User: The target is Endonuclease III from Eubacteriales, a DNA repair enzyme, or possibly one domain of it.

Target sequence: MKKAKVKEIISRLRQAYPEAKCSLDFSNPFEILVAVLLSAQTTDERVNIVTKDLFKAASTPKDMNKLSLEEITEYIKTCGLYKTKAKNIKKLSKILVEDMNGEVPNDMEKLTSLPGIGRKSANVIMLEAFKNPIGIAVDTHVTRVCNRLGITKETDPLKIEEVLLKKLDKEDYFDASHLLIHYGRHVSKARGAIPEASPILDLDPYLSKLIKERDKKKNLKTKK

Starting minibinder: QSKKDKKKFNISELVDYFEDEGLYDEFTQVLNEIEVDSNLTKEQARKFLKYLLKSEKETKDPKKKKTIRELIKFIREFLSQ

A model of the two together, with the target as the first chain:
């Protein structure tokens, strides 16, 4: 797909979704790091419920490192994968204190070296904590949406990110992932897509085909 | 080799589905019982399916039972690919 077409898609999604932004509550770089880690297999709304009390108890690497693994676990036990997440939060807090001067690094390589922090998470942290989007976060929603729209056939998140970086301008790095995630979560869903809700149906070959197939089935079921 | 054997089932795609169905708590409970990874190979999915089939028979709570049944459907769909 040509750059001009990808830019058009993003522009129309931006107009349709002024609310597409990070929904995780945070007051500093460490809080967004922990919140993003907790967000795996967990909705942003439920992370925010958990972090309300967790961040009252510990909002810095030093304070989090003072909490026992059991204390952290108790705060986050309603999250998916909470046992692994508690271990990772404890471990990454120690690394930040001992090896990174108690600060979350504004650096992709250093962020991805932290336990539980992959490239997608690091891209979110770089954007939200530092307003320094050198990449574009690619999760399962971005992957599905980019494939269905025909932006790319790639399935490797790194290759999808590379395509997006080539097809967009740096100004788009600030919201492209938010827009694509919003579209994938609410319209081009993995299960139960809603073609009628698409603000870009004319640019969406997958949803256009889906609605035509549904109309064909309705006509066959209609008694005349 | 077969591309079907290299495919993985991404459980993270189901979070929004179970939240919309009002079954998020039951979904996370089931995942936490067996410490399921976000990305399952077909072998891991077969092991999870075996657990789910046993758990369905033993579970009395209607919401949890519904959650397990929906997971069985999604995993069987994946395994059939």
């Amino acid at each position: 797909m040509k750059k001009a077409k990808v830019k058009e898609i993003i522009s129309r999604l931006r107009q349709a979704y002024p609310e597409a932004k990070c929904s995780l509550d945070f007051s500093n770089p460490f809080e967004i790091l922990v919140a993003v880690l907790l967000s795996a297999q967990t909705t942003d709304e439920r992370v925010n419920i958990v972090t309300k009390d967790l961040f009252k108890a510990a909002s810095t690497p030093k304070d989090m490192n003072k909490l026992s693994l059991e204390e952290i676990t108790e705060y986050i036990k309603t999250c998916g994968l909470y046992k692994t997440k508690a271990k990772n939060i404890k471990k990454l807090s120690k690394i930040l204190v001992e090896d990174m001067n108690g600060e979350v690094p504004n650096d992709m390589e250093k962020l991805t070296s932290l336990p539980g922090i992959g490239r997608k998470s690091a891209n979110v942290i770089m954007l939200e904590a530092f307003k320094n989007p050198i990449g574009i976060a690619v999760d399962t929603h971005v992957t599905r949406v980019c494939n269905r729209l025909g932006i790319t056939k790639e399935t490797d998140p790194l290759k999808i990110e590379e395509v997006l970086l080539k097809k967009l301008d740096k100004e788009d790095y600030f919201d492209a992932s938010h827009l694509l995630i919003h579209y994938g979560r609410h319209v081009s869903k993995a299960r139960g897509a809603i073609p009628e809700a698409s603000p870009i149906l004319d640019l969406d070959p997958y949803l256009s085909k889906l609605i035509k197939e549904r109309d064909k089935k309705k006509n066959l079921k209609t008694k005349k | 080799q077969s591309k079907k054997d290299k495919k993985k089932f991404n459980i993270s795609e189901l979070v929004d589905y179970f939240e919309d169905e009002g079954l998020y708590d039951e979904f996370t409970q089931v995942l936490n019982e067996i410490e399921v990874d976000s990305n399952l190979t077909k072998e891991q999915a077969r092991k999870f399916l075996k657990y789910l089939l046993k758990s369905e028979k033993e579970t009395k709570d209607p919401k949890k039972k519904k959650t397990i049944r929906e997971l069985i459907k999604f995993i069987r769909e994946f395994l059939s690919q």

Where does the binder sit?

Reply: It covers two largely loop segments of the target, Ala40 to Thr43 and Lys77 to Thr84, and reaches the helix carrying Thr140 and His141. Lysines and arginines border the site. All structures and effects on binding here are computed predictions, not measurements.

User: If the binder takes Glu13 to Ser, Leu31 to Ile and Phe74 to Leu, is it stronger or weaker?

Reply: Far weaker in prediction, with no reliable placement. Originally, Glu13 forms a salt bridge with target Arg144, Phe74 rests against target Arg191, and Leu31 grazes target Gln41. Losing these contacts may matter, but no single substitution can be blamed.

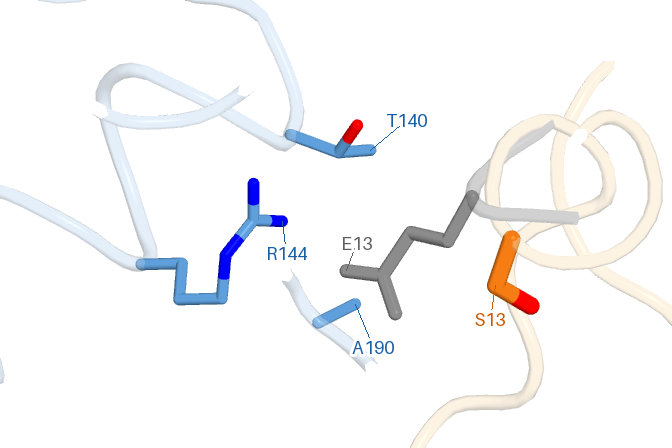
Glu13 to Ser, laid onto the earlier pose near target Thr140, Arg144 and Ala190, with the old side chain gray, the new orange and target residues blue. The close-ups each come from a single predicted structure, whose polar contacts are dashed; the text follows the consensus of the predictions, so the two can differ.

User: Tell me whether Val15 to Ile, Glu19 to Asp, Asp25 to Ser and Glu77 to Asp affect binding.

Reply: They seem to: predicted binding weakens sharply, and the pose becomes uncertain. Glu19 and Asp25 originally pair with target Arg46, and Glu77 with target Arg191. Shorter or neutral side chains may miss those partners, or Ile15 may fit poorly against target Gln41 and Thr42.

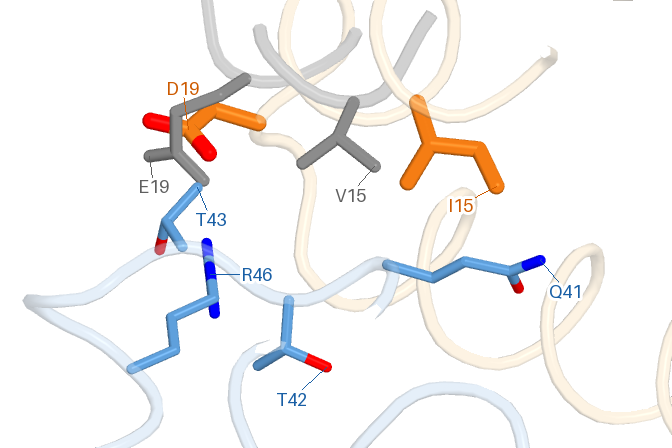
Val15 to Ile and Glu19 to Asp, overlaid on the earlier pose beside target Gln41, Thr42, Thr43 and Arg46.

User: Does the Ser38 to Glu variant bind more tightly or more loosely than the running best?

Reply: Neither; it is predicted to bind about as well. This loop position trades a hydrogen bond to target Gln41 for glancing contact with target Ala40 and Gln41, suggesting that bond is dispensable here.

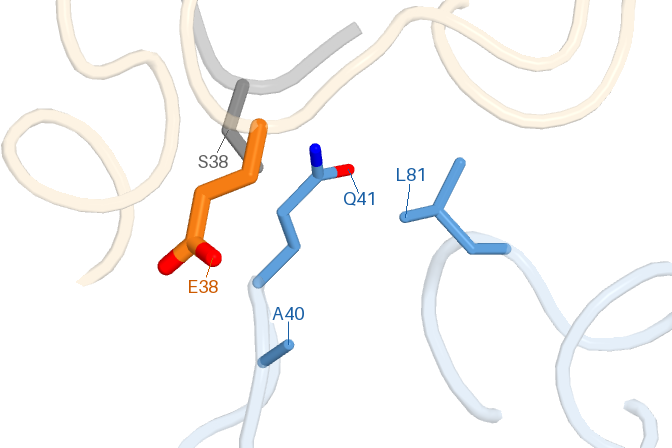
Ser38 to Glu beside target Ala40, Gln41 and Leu81.

User: Is Glu19 to Ala with Glu77 to Leu an upgrade?

Reply: No, more of a predicted sidegrade. Their salt bridges to target Arg46 and Arg191 disappear, while binder Val15 gains contact with target Thr43. Those two bridges apparently contribute little overall.

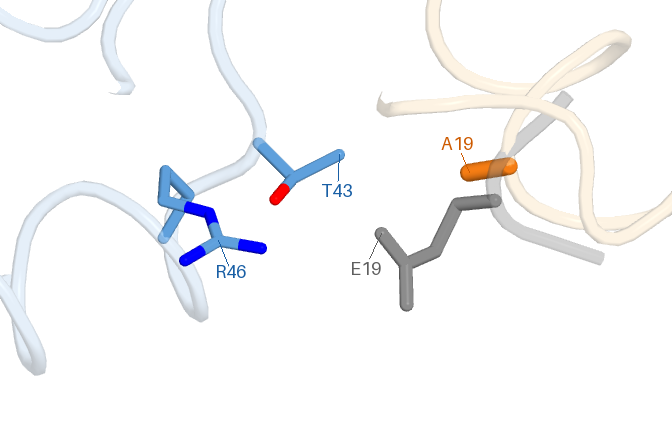
Glu19 to Ala near target Thr43 and Arg46.

User: Do Ile11 to His, Val15 to Tyr, Thr28 to Asn and Glu77 to Lys weaken the interaction?

Reply: Yes, greatly in the prediction, which finds no dependable pose. Ile11 and Val15 originally lie against target Gln41, where polar rings may fit badly. Lys77 also puts a positive charge where an acid pairs with target Arg191.

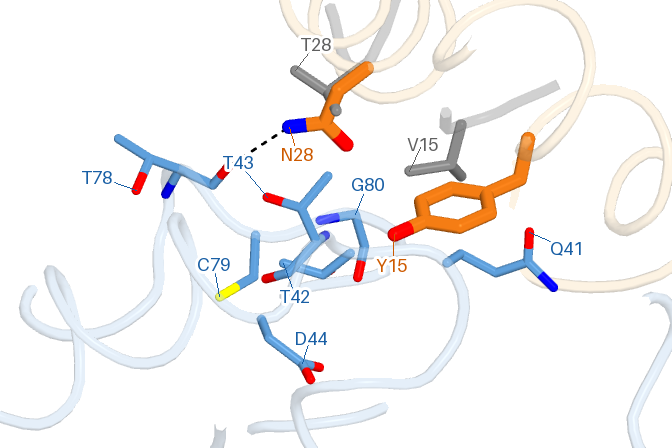
Val15 to Tyr and Thr28 to Asn, with target Gln41 through Asp44 and Thr78 through Gly80.

User: With Ile11 to Leu, Glu13 to Leu, Glu19 to Asp and Glu35 to Tyr, would you call the binder stronger or weaker?

Reply: Much weaker, as modelled, and its position is unresolved. Leu13 cannot keep the salt bridge to target Arg144, and Tyr35 removes an acid beside target Lys83. Poorer charge matching is one possible cause.

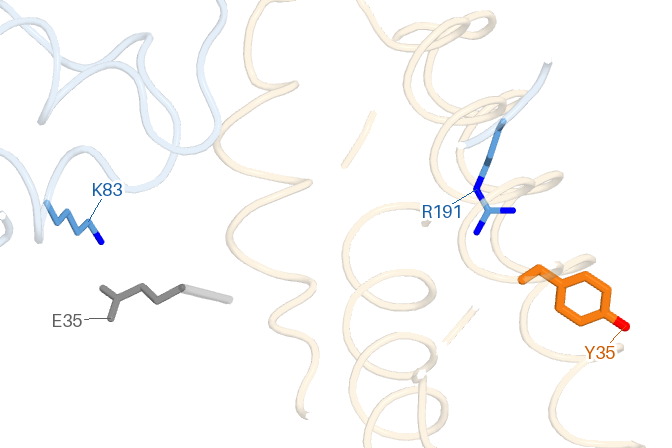
Glu35 to Tyr, placed on the earlier pose with target Lys83 and Arg191.

User: Do Ile11 to Leu, Phe27 to Tyr and Thr28 to Val affect binding?

Reply: They seem to: predicted binding improves, and this variant replaces the start as the running best. In the binder's second helix, Tyr27's added hydroxyl hydrogen-bonds to target Gln41, and Val28 settles against target Gly80. Leu11 only brushes target Gln41, which gains a hydrogen bond from Ser12 and packing from Leu31 while losing its bond to Ser38. The substitutions' shares cannot be separated.

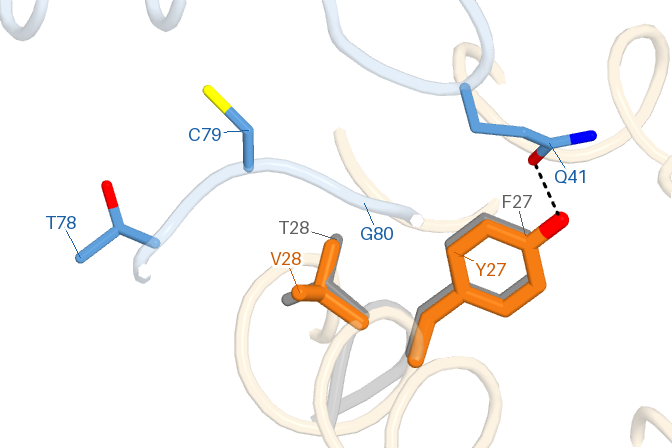
Thr28 to Val and Phe27 to Tyr beside target Gln41, Thr78, Cys79 and Gly80.

User: Does Asn32 to Met make binding tighter or looser?

Reply: Far looser in prediction, with no trustworthy pose. Asn32, in the second helix, hydrogen-bonds to the backbone of target Cys79 and Leu81. Its amide can both donate and accept hydrogen bonds, which methionine cannot match, so it probably anchors the binder to this loop.

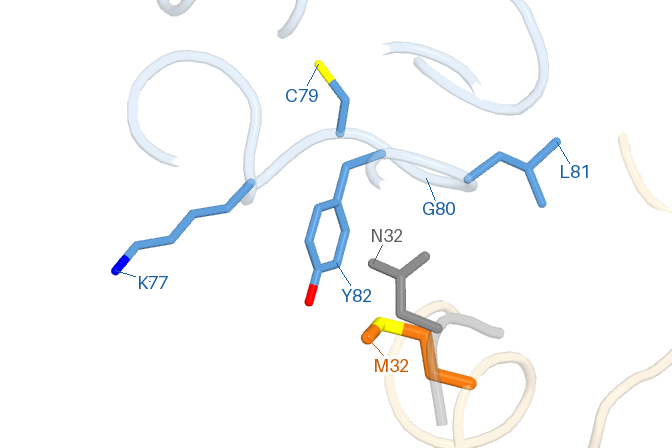
Asn32 to Met among target Lys77 and Cys79 through Tyr82.

User: Is combining Val15 to Phe, Glu19 to Tyr, Ile34 to Met and Ser38 to Glu an upgrade?

Reply: Yes, a large predicted upgrade, and all four carry forward. In the first helix, Phe15 spans target Gln41, Thr42 and Thr43, where valine reaches only Gln41. Tyr19 keeps contact with target Thr43 but gives up the Arg46 salt bridge. Glu38 hydrogen-bonds to target Gln41, Met34 grazes target Lys83, and the unchanged Glu35 gains a bridge to target Lys87. Broader coverage of both loops plausibly outweighs the losses.

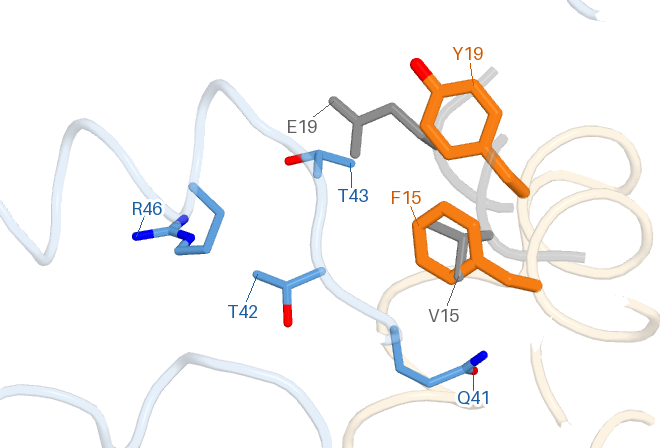
Val15 to Phe and Glu19 to Tyr with target Gln41, Thr42, Thr43 and Arg46.

User: Do Leu31 to Glu, Asn32 to Tyr and Val36 to Ile weaken the interaction?

Reply: Yes, the modelled interaction weakens severely, leaving no clear pose. The Asn32 amide is lost again, and a charge replaces Leu31's nonpolar contact with target Gln41 and Leu81. Any effect at position 36, whose backbone bonds to target Thr84, is obscured.

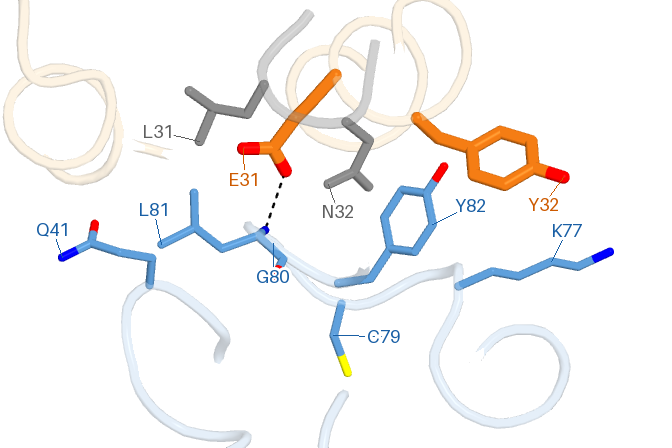
Asn32 to Tyr and Leu31 to Glu near target Gln41 and Cys79 through Tyr82.

User: Would Ser12 to Asn, Phe15 to Ile, Glu35 to Asp and Asp37 to Pro give a stronger or weaker binder?

Reply: A much weaker one is predicted. Asn12 adds hydrogen bonds to target Gln41, but Ile15 misses target Thr43, Asp35 loses target Lys83 and Lys87, and Pro37 makes no lasting contact. Reduced reach at 15 and 35 may be the main cost.

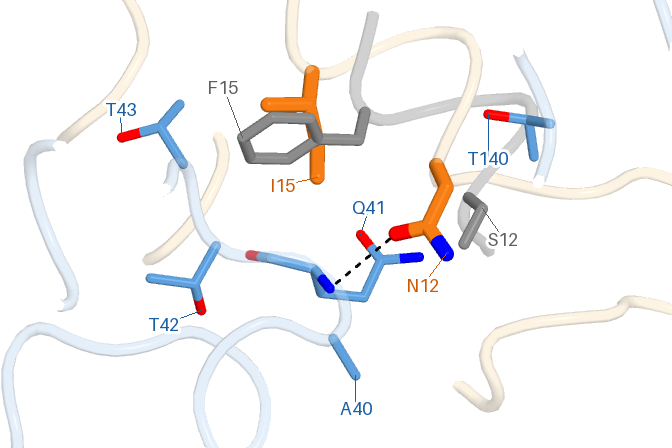
Phe15 to Ile and Ser12 to Asn beside target Ala40 through Thr43 and Thr140.

User: Tell me whether Ser12 to Thr with Glu13 to Lys affects binding.

Reply: It doesn't appear to in the prediction, so the running best stands. Both new residues touch target Thr140, while binder Asp16 loses its bond to target His141 and Glu21 gains packing against target Arg191. Position 13 seems to tolerate either charge here.

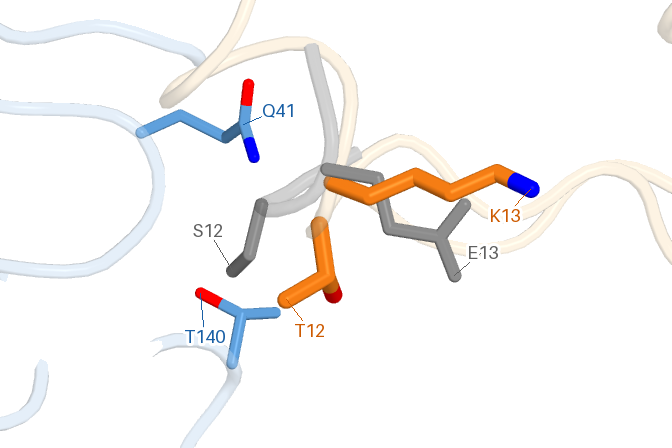
Ser12 to Thr and Glu13 to Lys near target Gln41 and Thr140.

User: Does the variant with Tyr19 to Leu and Glu77 to Leu bind more tightly or more loosely?

Reply: More tightly, as computed, making it the running best. Leu19 drops tyrosine's contact with target Thr43, and position 77 has no consistent partner before or after. The contacts do not explain this gain.

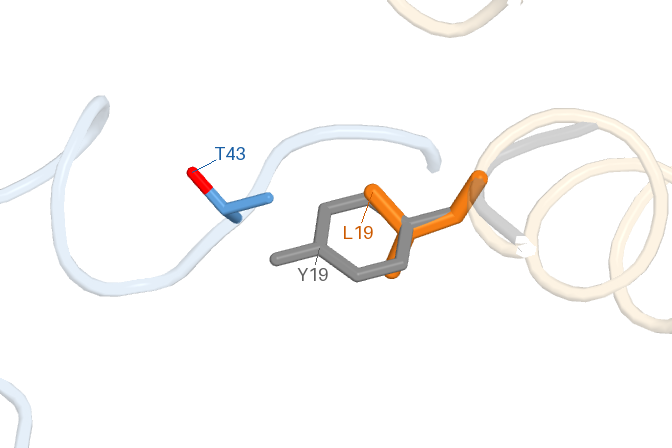
Tyr19 to Leu near target Thr43.

User: Is Glu21 to Asp with Glu35 to Gln an upgrade?

Reply: No, a predicted downgrade. Asp21 retains the salt bridge to target Arg191. Gln35 hydrogen-bonds to the backbone of target Lys83 but loses the bridge to target Lys87, suggesting that charge matters at 35 as well as length.

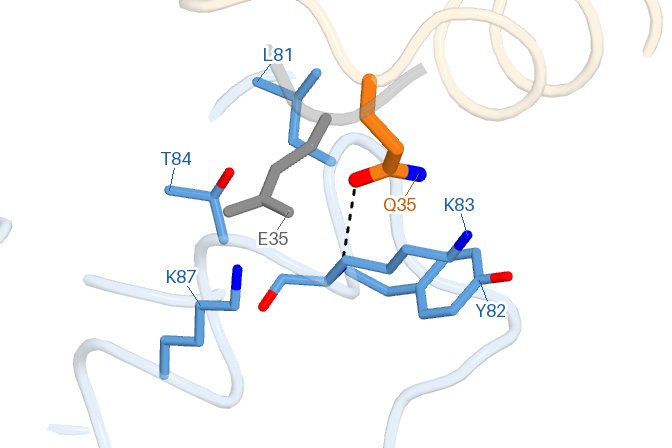
Glu35 to Gln beside target Leu81 through Thr84 and Lys87.

User: Does Phe15 to Tyr weaken the interaction?

Reply: Yes, it weakens the predicted interaction. Tyrosine still covers target Gln41 through Thr43 and adds a hydrogen bond to the Thr43 backbone, so the contacts offer no clear cause. Stripping water from the hydroxyl may cost more than the bond returns.

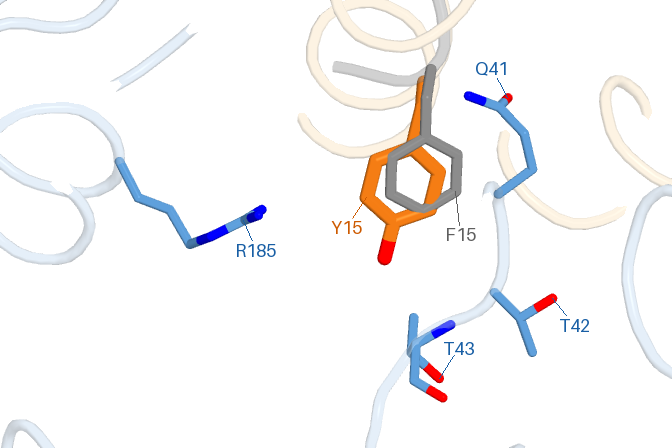
Phe15 to Tyr with target Gln41, Thr42, Thr43 and Arg185.

User: With Asp20 to Gln, Asn32 to Leu, Glu33 to Leu and Glu38 to Leu, is the binder stronger or weaker?

Reply: Far weaker by prediction, without a convincing placement. Leucine side chains cannot reproduce Asn32's bonds to the target backbone or Glu38's to target Gln41. Asp20 and Glu33 only skim the target, making them less likely causes.

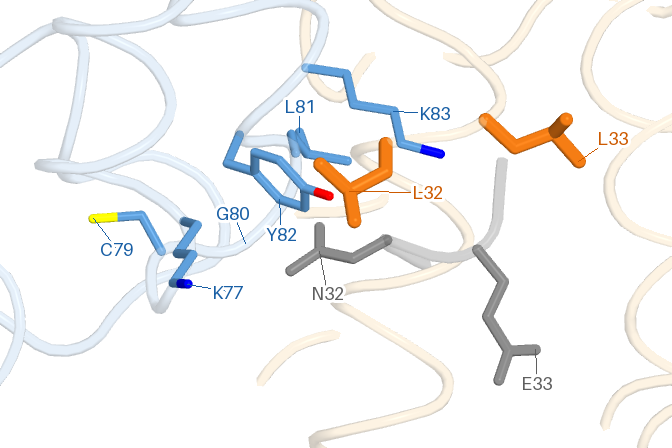
Asn32 to Leu and Glu33 to Leu, superimposed on the earlier pose near target Cys79 through Lys83.

User: Do Tyr27 to Asp, Leu31 to Lys, Asp37 to Glu and Glu38 to Asp affect binding?

Reply: They seem to: expected binding falls steeply, and no pose is secure. Tyr27, Leu31 and Glu38 all meet target Gln41 in the running best, so shortening or charging them probably disrupts that cluster. Asp37 has only light contact to lose.

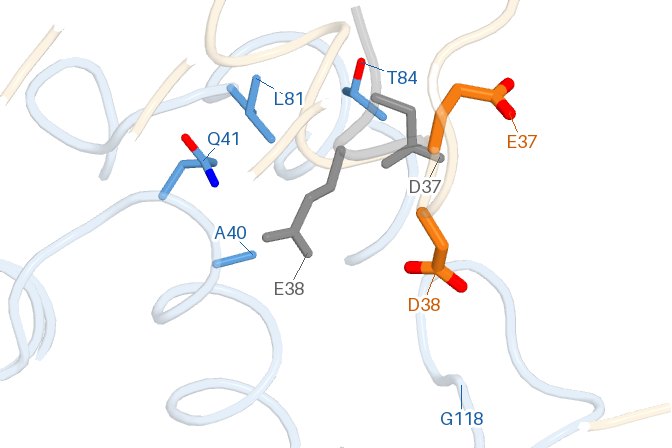
Glu38 to Asp and Asp37 to Glu, set on the earlier pose near target Ala40, Gln41, Leu81 and Thr84.

User: Does Val36 to Ile alone bind more tightly or more loosely than the running best?

Reply: More tightly in prediction, and it is kept. This loop residue retains its backbone hydrogen bond to target Thr84 and now reaches target Leu81, a likely hydrophobic gain from one extra carbon. Its earlier poor showing probably reflects the accompanying substitutions.

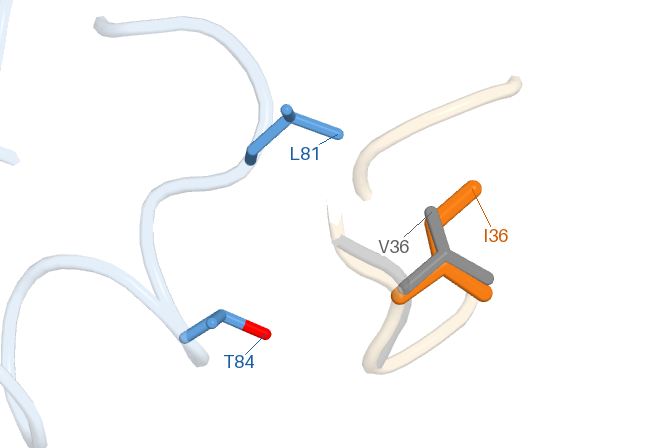
Val36 to Ile beside target Leu81 and Thr84.

User: Which design is best overall?

Reply: That variant, which is predicted to bind far better than the start. It carries Leu11, Phe15, Leu19, Tyr27, Val28, Met34, Ile36, Glu38 and Leu77.

Final sequence: QSKKDKKKFNLSELFDYFLDEGLYDEYVQVLNEMEIDENLTKEQARKFLKYLLKSEKETKDPKKKKTIRELIKFIRLFLSQ

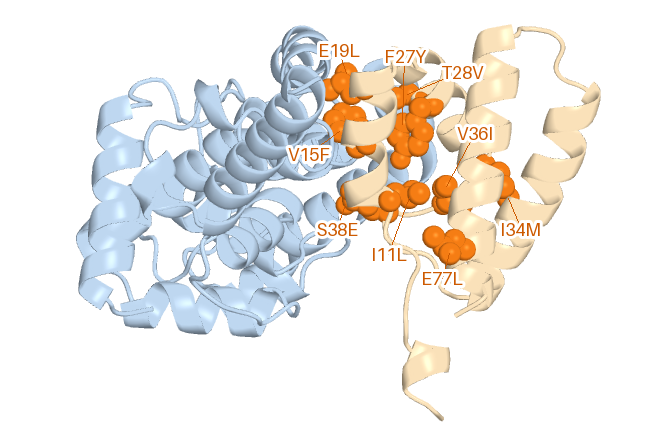
The final complex, with the target pale blue, the binder pale orange and side chains differing from the start as orange spheres.

User: What does this target want from a binder?

Reply: The predictions favor a close fit to both target loops. For target Gln41 through Thr43, that means a nonpolar aromatic ring at binder position 15, with Tyr27 and Glu38 hydrogen-bonding to Gln41 and leucines at 11 and 31 alongside. For target Cys79 through Lys87, they favor Asn32's amide against the backbone, Leu31 and Ile36 against target Leu81, and a long acid at 35 to reach target Lys87. Single substitutions support Phe15, Asn32 and Ile36 most directly.

They disfavor replacing Asn32, adding a hydroxyl to Phe15 and, less certainly, charging position 31 or shortening or neutralizing Glu35. Despite the site's basic border, the acids at binder positions 19 and 77 appear dispensable.